Target, an Hpt domain-containing protein from Desulfobulbus sp. (the sequence may be one domain of it): MKGQTYRQTIRDHLASAYLLTEEKIDAVLPAFLDTLLAHMLRLEKNLADNDLEQLAKSGHVLKGALLNLGLHELADMAHAIEQCCATPATVPELPQQVSRLRTEIASFTRQAPRRTKQR
Binder at the start, a nanobody (VHH) of 121 residues: QVQLQESGGGLEQPGGSLRLSCATSGVTIGVKGVGWYRQAPGKQRELVATFADPDVIVYADFVEGRFTISRDNAKNTVYLQMNGLRPEDTAVYYCHAKVPSGNRPYLESYWGQGTQVTVSS

Backbone model:
Amino acid sequence: MKGQTYRQTIRDHLASAYLLTEEKIDAVLPAFLDTLLAHMLRLEKNLADNDLEQLAKSGHVLKGALLNLGLHELADMAHAIEQCCATPATVPELPQQVSRLRTEIASFTRQAPRRTKQR
Amino acid sequence: QVQLQESGGGLEQPGGSLRLSCATSGVTIGVKGVGWYRQAPGKQRELVATFADPDVIVYADFVEGRFTISRDNAKNTVYLQMNGLRPEDTAVYYCHAKVPSGNRPYLESYWGQGTQVTVSS
């Protein structure tokens, strides 16, 4: 259910921001989701490598990607991760923050309904 | 500090070609949304083509395969190759970047000054 809500939010945003038809949105949506997942995986790799500088940079990139899809609540989570990287006392919170964001993103990126039959 | 500078506009005949360039500074185009919009007199500004996410390209429907967006990350430059130009393509073409704020969870928009494309009938 929550993943379907995120997908609808993305579709509404793409329609209004780019004035796209539903057919065009269907055509580009898989690429947006694949790219978002790649950003999320890079964030997780940087956490695993304990590379705070790259973690902050990948958090910043992920925040931008989420905003570009209209996912403001998730962008807030990426922003918080970015801020944690800059605040030494909060660094121990990073694994939980990253895991929480991954869960939200996974809810709509692992379900990839493709509109291959509408033209 | 984000700066966008367009070039390459001009006067063309229908069916002709132009290549627009957007030189950028203060933004890494390989990781940011950078693209092209246009505004004809008396009309609203509208999308032409953009890297909506670094690796996702979106074209407006009116492009109909005539225009191609590309980039050179080493030169921090985004291009718009315009082929099959029509009189209705006459407009000011703007480079646009969406950059996440470092302090807030929102995107900031930056616009170039624009370059005029005129296609005579």
């Amino acid at each position: 259910m929550k993943g379907q809500t995120y997908r609808q939010t993305i579709r509404d945003h793409l329609a209004s921001a780019y004035l796209l038809t539903e057919e065009k949105i269907d055509a580009v949506l898989p690429a947006f989701l694949d790219t978002l997942l790649a950003h999320m995986l890079r964030l997780e790799k940087n956490l695993a490598d304990n590379d705070l500088e790259q973690l902050a940079k990948s958090g910043h990139v992920l925040k931008g990607a989420l905003l570009n899809l209209g996912l403001h609540e998730l962008a807030d989570m990426a922003h918080a991760i970015e801020q944690c990287c800059a605040t030494p006392a909060t660094v121990p919170e990073l694994p939980q923050q990253v895991s929480r964001l991954r869960t939200e993103i996974a809810s709509f990126t692992r379900q990839a309904p493709r509109r291959t039959k509408q033209r | 500090q984000v700066q966008l500078q367009e070039s390459g506009g001009g006067l063309e005949q229908p069916g002709g070609s132009l290549r627009l360039s957007c030189a950028t500074s203060g933004v890494t185009i390989g990781v940011k949304g950078v693209g092209w919009y246009r505004q004809a007199p008396g009309k609203q500004r509208e999308l032409v083509a953009t890297f909506a996410d670094p690796d996702v390209i979106v074209y407006a429907d009116f492009v109909e395969g005539r225009f191609t967006i590309s980039r050179d990350n080493a030169k921090n430059t985004v291009y718009l190759q315009m082929n099959g130009l029509r009189p209705e393509d006459t407009a000011v073409y703007y480079c646009h970047a969406k950059v996440p704020s470092g302090n807030r969870p929102y995107l900031e928009s930056y616009w170039g000054q624009g370059t005029q494309v005129t296609v005579s009938s």

Hpt domains are helical proteins that relay phosphate groups in bacterial signalling. Residues here are numbered sequentially along each chain, so the nanobody numbers do not follow an antibody scheme. Every statement about structure or binding comes from a computational model, and none has been checked at the bench.

The site is largely helical. At one end lie the target's Y18, L20, K24, A31, F32 and T35, a mostly apolar patch with one positive charge. At the other lie H60, K63, G64, L67, N68, D76 and H79, where polar and charged groups surround L67. In the starting model the binder's CDR2 covers the first region: T50 touches Y18, A52 and V56 meet F32, V58 sits between L20 and F32, and D53 reaches T35 and H39. Framework residue L47 also touches Y18, and framework residue D61 forms a salt bridge with K24. CDR3 covers the second region through P100, S101, P105 and L107, while K32 in CDR1 hydrogen-bonds to H60. This starting design is the first parent sequence.

Trial 1 makes the mutation P100L in CDR3. The prediction shows a large gain, and L100 enters the parent sequence. P100 rests only against the target's G64. L100 lies against H60 and K63, and its backbone hydrogen-bonds to H60. Nearby, K32 now touches G64 and its backbone bonds to N68, while the backbone bond from S101 to K63 disappears. The longer, apolar leucine side chain probably offers this part of the target more contact than proline does.

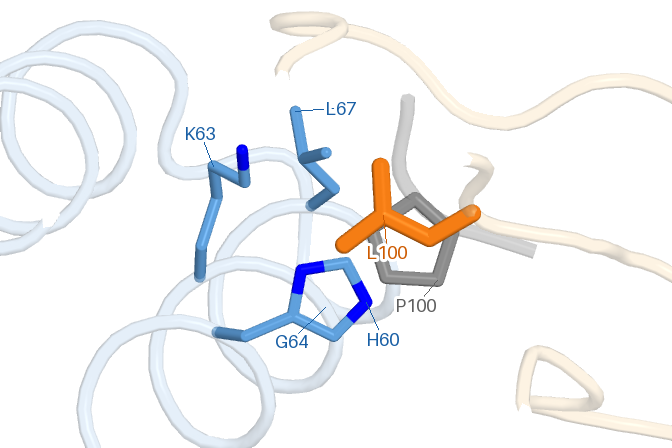
Close-up of P100L, with the old side chain in gray, the new one in orange and the target's H60, K63, G64 and L67 in blue. The close-ups each come from a single predicted structure, whose polar contacts are dashed; the description keeps to bonds found in a majority of the models.

Trial 2 pairs D53E in CDR2 with L100G in CDR3. The modelled interface deteriorates badly, and the parent sequence stands. In the parent, D53 touches F32 and hydrogen-bonds to H39, while L100 holds its place against H60 and K63. For the double mutant the model settles on no reliable placement, so there are no new contacts to compare. Glycine has no side chain to replace leucine's apolar contact, which may contribute, but the trial cannot separate that from the longer acid at 53.

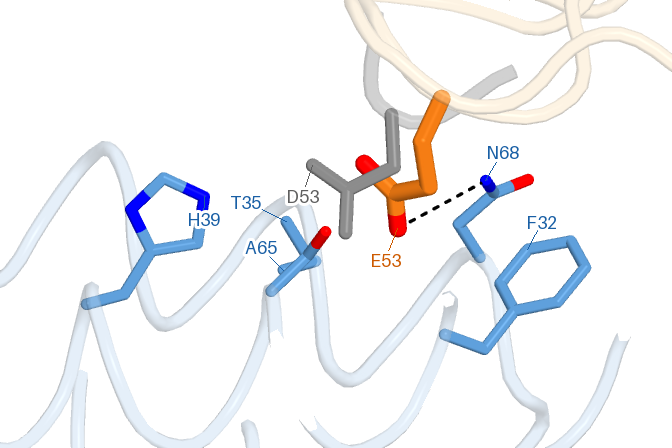
Close-up of D53E, with the target's F32, T35, H39, A65 and N68.

Trial 3 combines R104S and P105R, neighbours in CDR3. The pair is superior to its parent by the score, and both mutations are carried forward. Residue 104 bonds to the target's K63 through its backbone before and after the change. At 105, proline only grazes L67 and D76, whereas arginine forms a salt bridge with D76 and lies against H79. L100 also gains contact with L67, and the backbone of G102 turns from H60 to K63. Arginine's length and positive charge suit H79 and D76, which may explain the gain, though the two mutations are not tested apart.

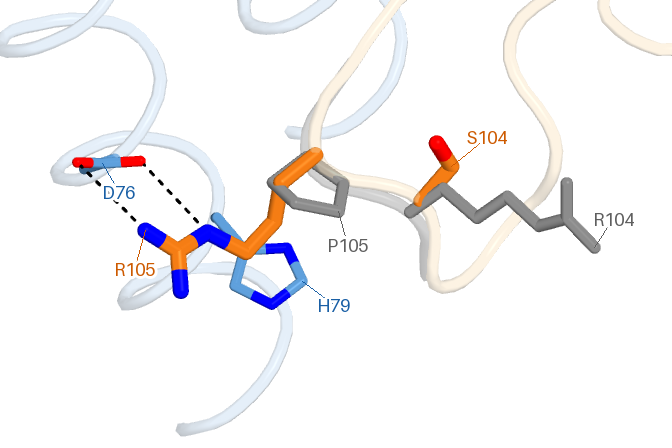
Close-up of P105R and R104S, with the target's D76 and H79.

Trial 4 makes L100N and Y106I, both in CDR3. This double mutant comes out behind in the prediction, and the parent sequence is kept. N100 retains the backbone hydrogen bond to H60 and the contact with L67, but gives up those with H60 and K63. Residue 106 just brushes L67 either way. In CDR1, I29 gains contact with the target's K57 and V61, and the K32 side chain bonds to the backbone of V61, yet these additions do not rescue the score. Polar asparagine is probably a poorer apolar partner than leucine, although a share of the loss could belong to Y106I.

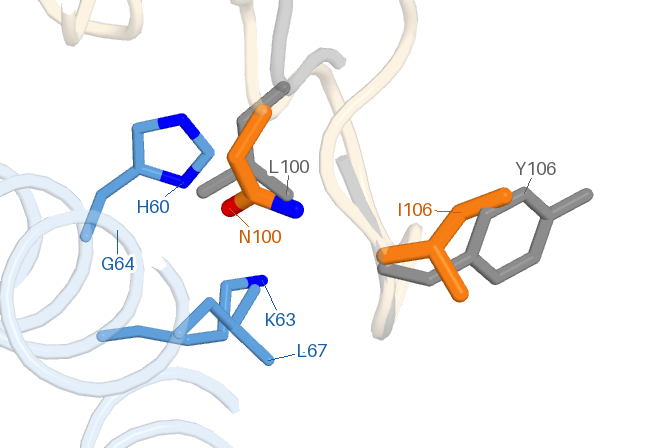
Close-up of L100N and Y106I, with the target's H60, K63, G64 and L67.

Trial 5 joins K32N in CDR1 to A52I in CDR2. The prediction barely moves, and neither mutation is adopted. N32 keeps its backbone bond to N68 but loses the lysine's contact with G64. I52 still meets Y18 and F32 and now touches N68 as well, in place of the backbone bond that A52 makes there. I29 gains H60, while V58 loses F32 and G102 loses its backbone bond to K63. Gains and losses may simply balance, and the pairing hides what either mutation does alone.

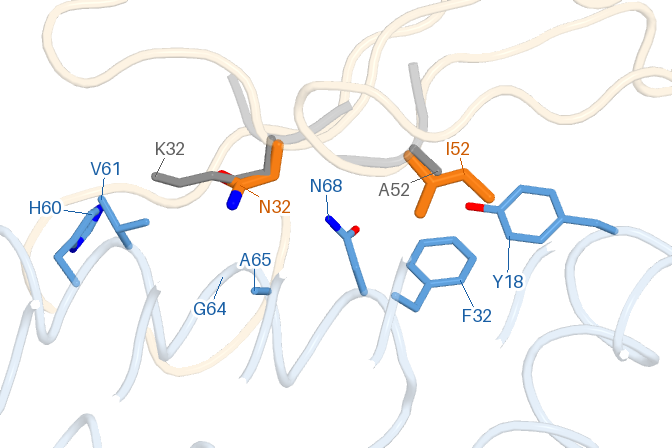
Close-up of A52I and K32N, with the target's Y18, F32, H60, V61, G64, A65 and N68.

Trial 6 makes the single mutation R105I. The score is essentially unchanged, so R105 stays. Isoleucine cannot form the salt bridge with D76, but it keeps the contact with H79. That retained contact may be enough to make up for the lost charge pairing, which suggests that the salt bridge is not indispensable in the model.

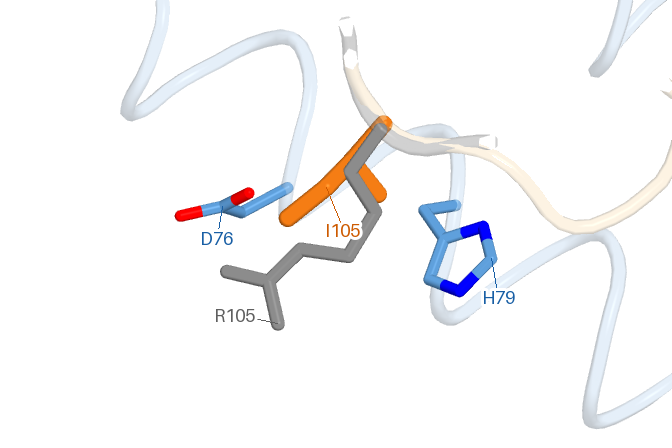
Close-up of R105I, with the target's D76 and H79.

Trial 7 makes G30T in CDR1. The mutation is neutral by the score, and the parent sequence remains as it is. Neither glycine nor threonine has a lasting contact with the target. With the position lying outside the modelled interface, a small polar side chain there has little to act on.

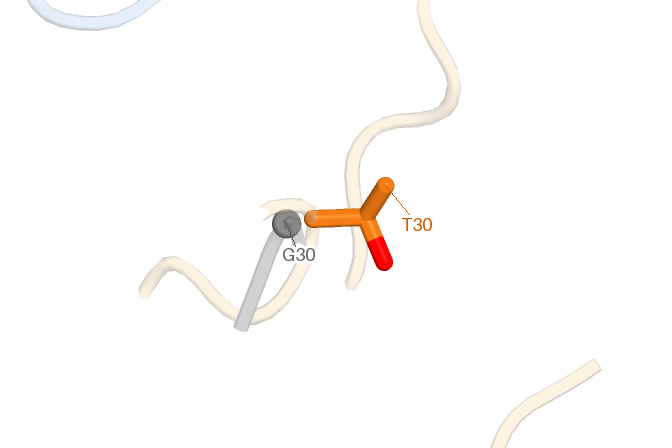
Close-up of G30T, where no target residue is close enough to be drawn.

Trial 8 makes G102R, near the middle of CDR3. No real change is predicted, and G102 is retained. The glycine's backbone bonds to the target's K63; arginine loses that bond and does no more than graze H60. The backbone bond therefore seems dispensable, and the added positive charge finds no clear partner.

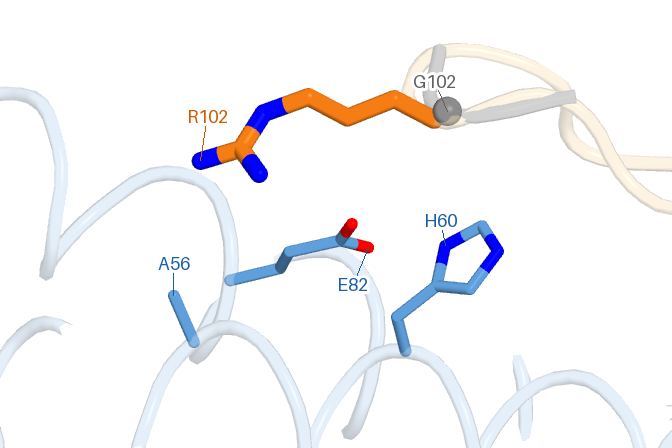
Close-up of G102R, with the target's A56, H60 and E82.

Trial 9 makes S104D. The result is a large predicted loss, and S104 is kept. The aspartate preserves the backbone bond to K63 and even adds a salt bridge with that lysine, but it also brings a negative charge close to the target's E82. Elsewhere, K98 loses its hydrogen bond to N68, and L100 loses both its backbone bond to H60 and its contact with L67, while D53 gains contact with A65. Repulsion between the two acids is a plausible reason why the new salt bridge does not pay.

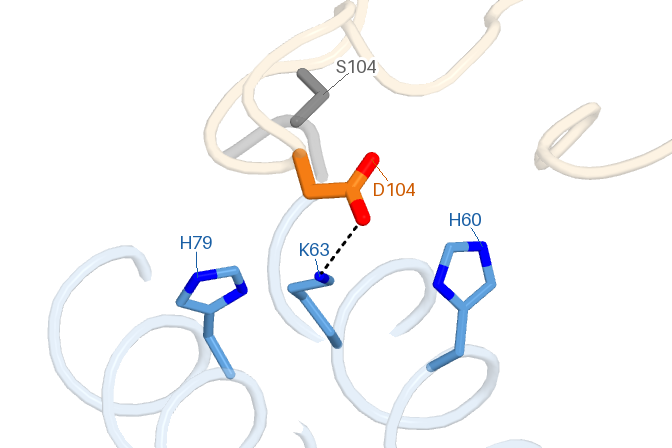
Close-up of S104D, with the target's H60, K63 and H79.

Trial 10 pairs K98L with L100A, both in CDR3. The double mutant is inferior by the score, and the parent sequence continues unaltered. K98 hydrogen-bonds to the target's Y18 and N68; L98 exchanges those bonds for apolar contact with A17 and Y18. A100 retains none of the contacts that L100 makes. The whole binder shifts, bringing Y37 of the framework onto Y18 and L19 but costing L47 its contact with Y18, V56 its contact with A31 and S104 its backbone bond to K63. Alanine is probably too small to fill leucine's place, though K98L may share the blame.

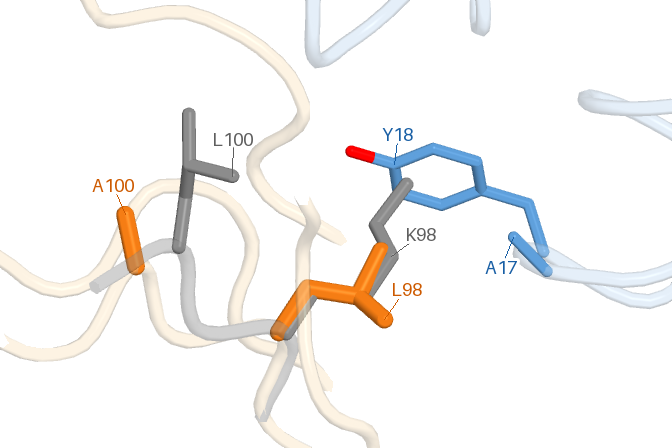
Close-up of L100A and K98L, the old binder laid onto the new pose, with the target's A17 and Y18.

Trial 11 makes G102P. The prediction holds level, and glycine stays in the parent sequence. As with arginine at this position, the backbone bond to K63 is lost and only a glancing contact with H60 remains. D53 meanwhile gains contact with T35. The model again appears able to do without the bond from residue 102.

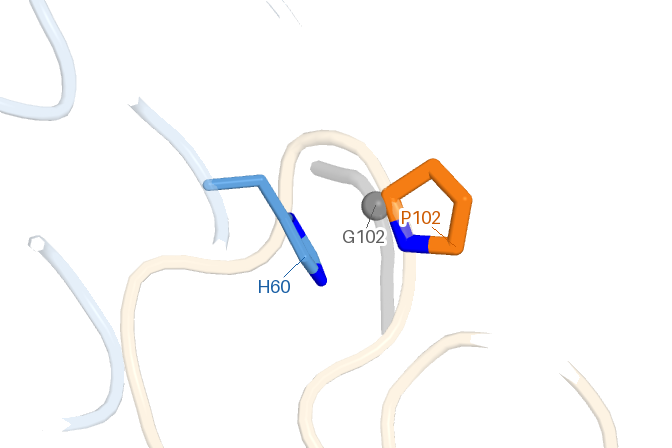
Close-up of G102P, with the target's H60.

Trial 12 combines R105Y with L107S at the far end of CDR3. The modelled interface deteriorates sharply, and both parent residues are kept. In the parent, R105 pairs with D76 and touches H79, while L107 lies against L67 and N68. The model finds no dependable pose for the double mutant, so its contacts cannot be read. Small, polar serine is a poor substitute for leucine beside L67, which may matter here, but the effect of tyrosine at 105 is not isolated.

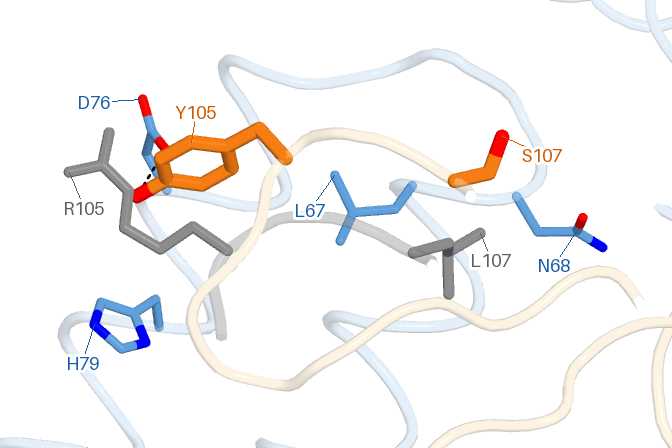
Close-up of R105Y and L107S, with the target's L67, N68, D76 and H79.

Trial 13 makes L107V on its own. It brings a predicted loss, plain but not drastic, and L107 stays. Valine still touches the target's L67 but no longer N68, and K98 loses its hydrogen bond to Y18. Valine is apolar like leucine but smaller, so the likely cost is in how much of the surface it covers.

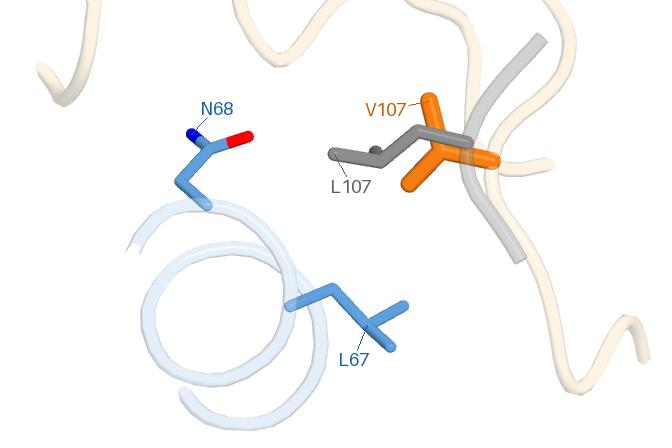
Close-up of L107V, with the target's L67 and N68.

Trial 14 makes Y59L at the end of CDR2. The score hardly changes, and Y59 is retained. The backbone of residue 59 hydrogen-bonds to the target's K24 with either side chain, and D53 gains contact with T35. Because the recorded contact belongs to the backbone, exchanging an aromatic side chain for an aliphatic one probably matters little.

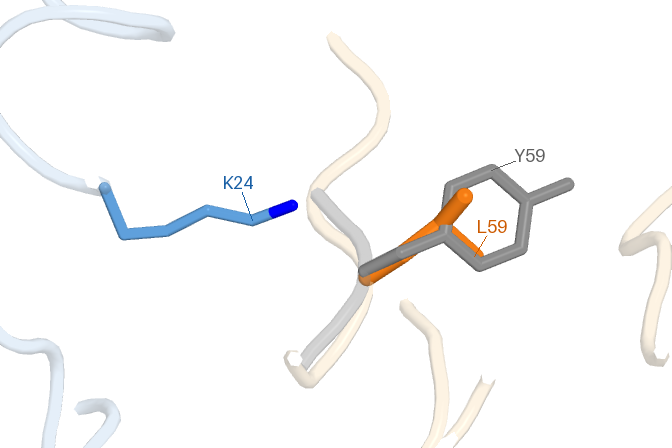
Close-up of Y59L, with the target's K24.

Trial 15 makes K32N alone. The outcome is a draw in the prediction, and K32 remains. Here asparagine loses both the contact with G64 and the backbone bond to N68, keeping no steady hold on the target. D53 gains T35, and the backbone of G102 moves from K63 to H60. These shifts may compensate, but the contacts do not fully explain why the score holds.

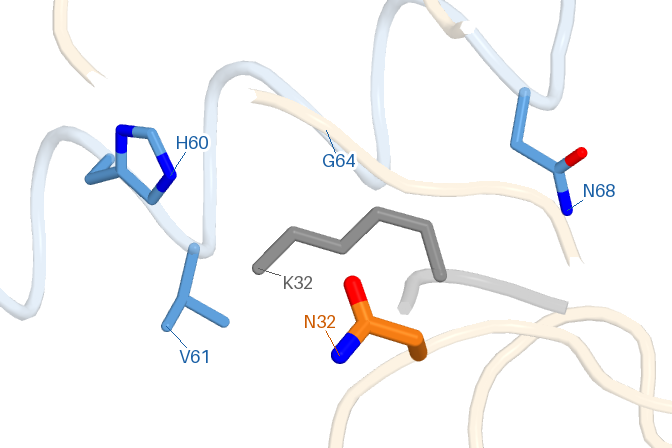
Close-up of K32N, with the target's H60, V61, G64 and N68.

Trial 16 joins A52I in CDR2 to G102R in CDR3. The pair comes out ahead in the prediction, and both mutations enter the parent sequence. I52 keeps contact with the target's Y18 and F32 but gives up the backbone bond to N68, and R102 has no lasting contact. The binder shifts as a whole: K32 now touches N68, and Y37 both lies against Y18 and hydrogen-bonds to its backbone. In exchange, L47 and T50 leave Y18, and V56 leaves A31. Isoleucine's larger apolar side chain suits Y18 and F32, a possible reason for the gain. G102R is neutral alone, but A52I is never tried alone, so the credit stays with the pair.

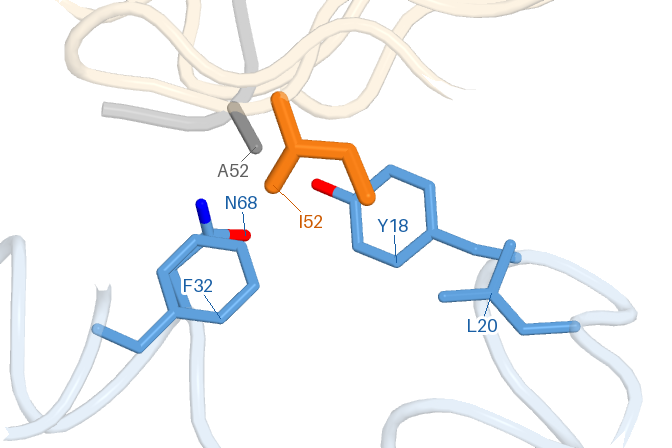
Close-up of A52I, with the target's Y18, L20, F32 and N68.

Trial 17 adds K32N and V58I to this new parent sequence. A large loss is predicted, and both mutations are dropped. K32 now has more to lose than before: its backbone bonds to Y18 and N68, and it touches G64 and N68, all of which vanish with asparagine. I58 keeps L20 but exchanges K24 for F32. Y37 loses its contact with Y18 and V56 leaves V28, while I52 gains N68, D53 bonds to H39 and V56 regains A31. The loss of the CDR1 contacts may weigh most, but the pairing leaves this open.

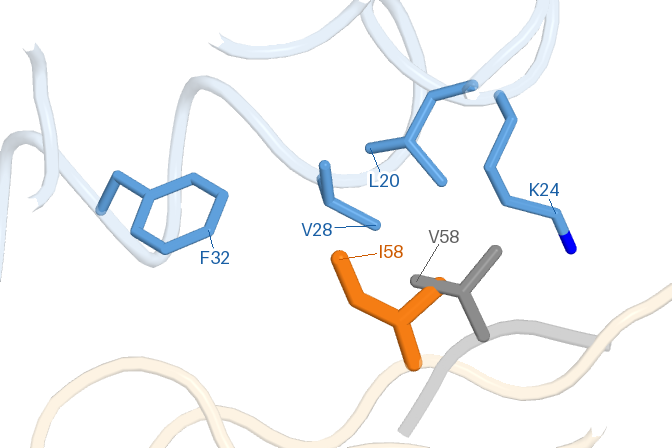
Close-up of V58I, with the target's L20, K24, V28 and F32.

Trial 18 pairs K32N with G33N, side by side in CDR1. The double mutant falls far behind by the score, and the parent sequence is unchanged. N32 again has no steady contact. N33 hydrogen-bonds to Y18 and N68, where glycine only skims Y18, yet Y37 loses all its contacts with Y18 and L19. Asparagine is bulkier than glycine and may disturb the neighbouring tyrosine's place, so that new hydrogen bonds do not repay the cost.

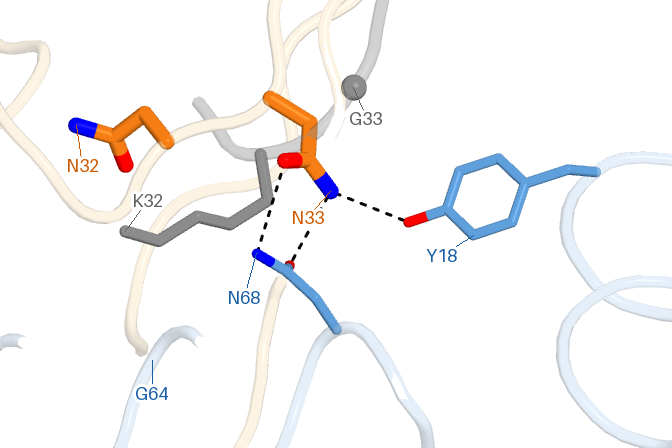
Close-up of K32N and G33N, with the target's Y18, G64 and N68.

Trial 19 makes G33N together with V58I. Again the modelled interface is much the poorer, and neither mutation is kept. N33 bonds to N68, and I58 trades K24 for F32 while holding L20. I52 gains N68, V56 gains A31 and L100 gains H60. Against this, K32 loses both its contact with N68 and its backbone bond there, and Y37 loses its hydrogen bond to the backbone of Y18. Added bulk at 33 is once more a reasonable suspect, with V58I not excluded.

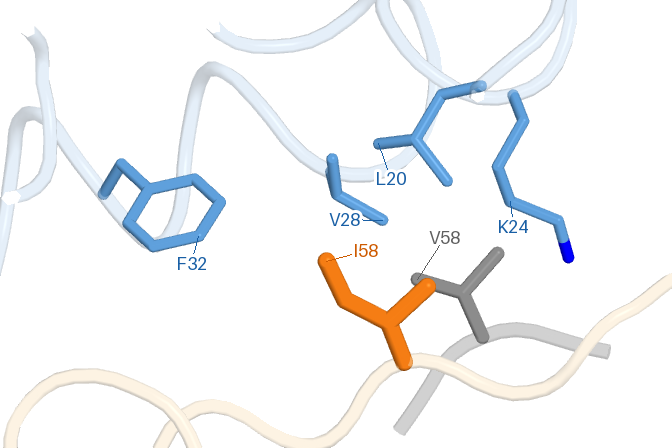
Close-up of V58I, with the target's L20, K24, V28 and F32.

The overall best is therefore the parent sequence formed in trial 16, which carries A52I, P100L, G102R, R104S and P105R and is predicted to be far better than the start: QVQLQESGGGLEQPGGSLRLSCATSGVTIGVKGVGWYRQAPGKQRELVATFIDPDVIVYADFVEGRFTISRDNAKNTVYLQMNGLRPEDTAVYYCHAKVLSRNSRYLESYWGQGTQVTVSS

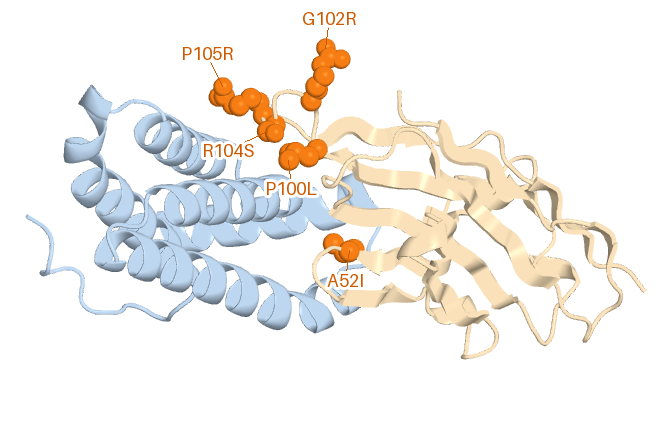
The whole final complex, with the target in pale blue, the binder in pale orange and the side chains that differ from the start as orange spheres.

Taken together, the predictions favor a binder that sets apolar side chains against Y18, F32 and L67 and places charge only where the target offers its opposite. At 100, leucine gives a large gain over proline, while glycine, asparagine and alanine all appear in losing pairs, so a sizeable apolar residue looks best, with some doubt. At 107, leucine is preferred: valine alone is worse, and serine fails in company. At 52, isoleucine suits Y18 and F32, though its gain arrives only with G102R. At 105, arginine can pair with D76, but isoleucine scores equally well, so contact with H79 may matter as much as charge.

The predictions also favor keeping K32, G33 and V58 in the final design. Their replacements fail there in overlapping pairs, so no single one can be blamed, and K32N is neutral in the earlier parent. Positions 30, 59 and 102 tolerate change there too. D61 opposite K24 and Y37 beside Y18 look useful in the final model but are never mutated. The clearest thing to avoid is a negative charge at 104, close to the target's E82. Polar or undersized replacements at 100 and 107 are also best avoided, as is the assumption that a new hydrogen bond or salt bridge will repay the contacts it displaces.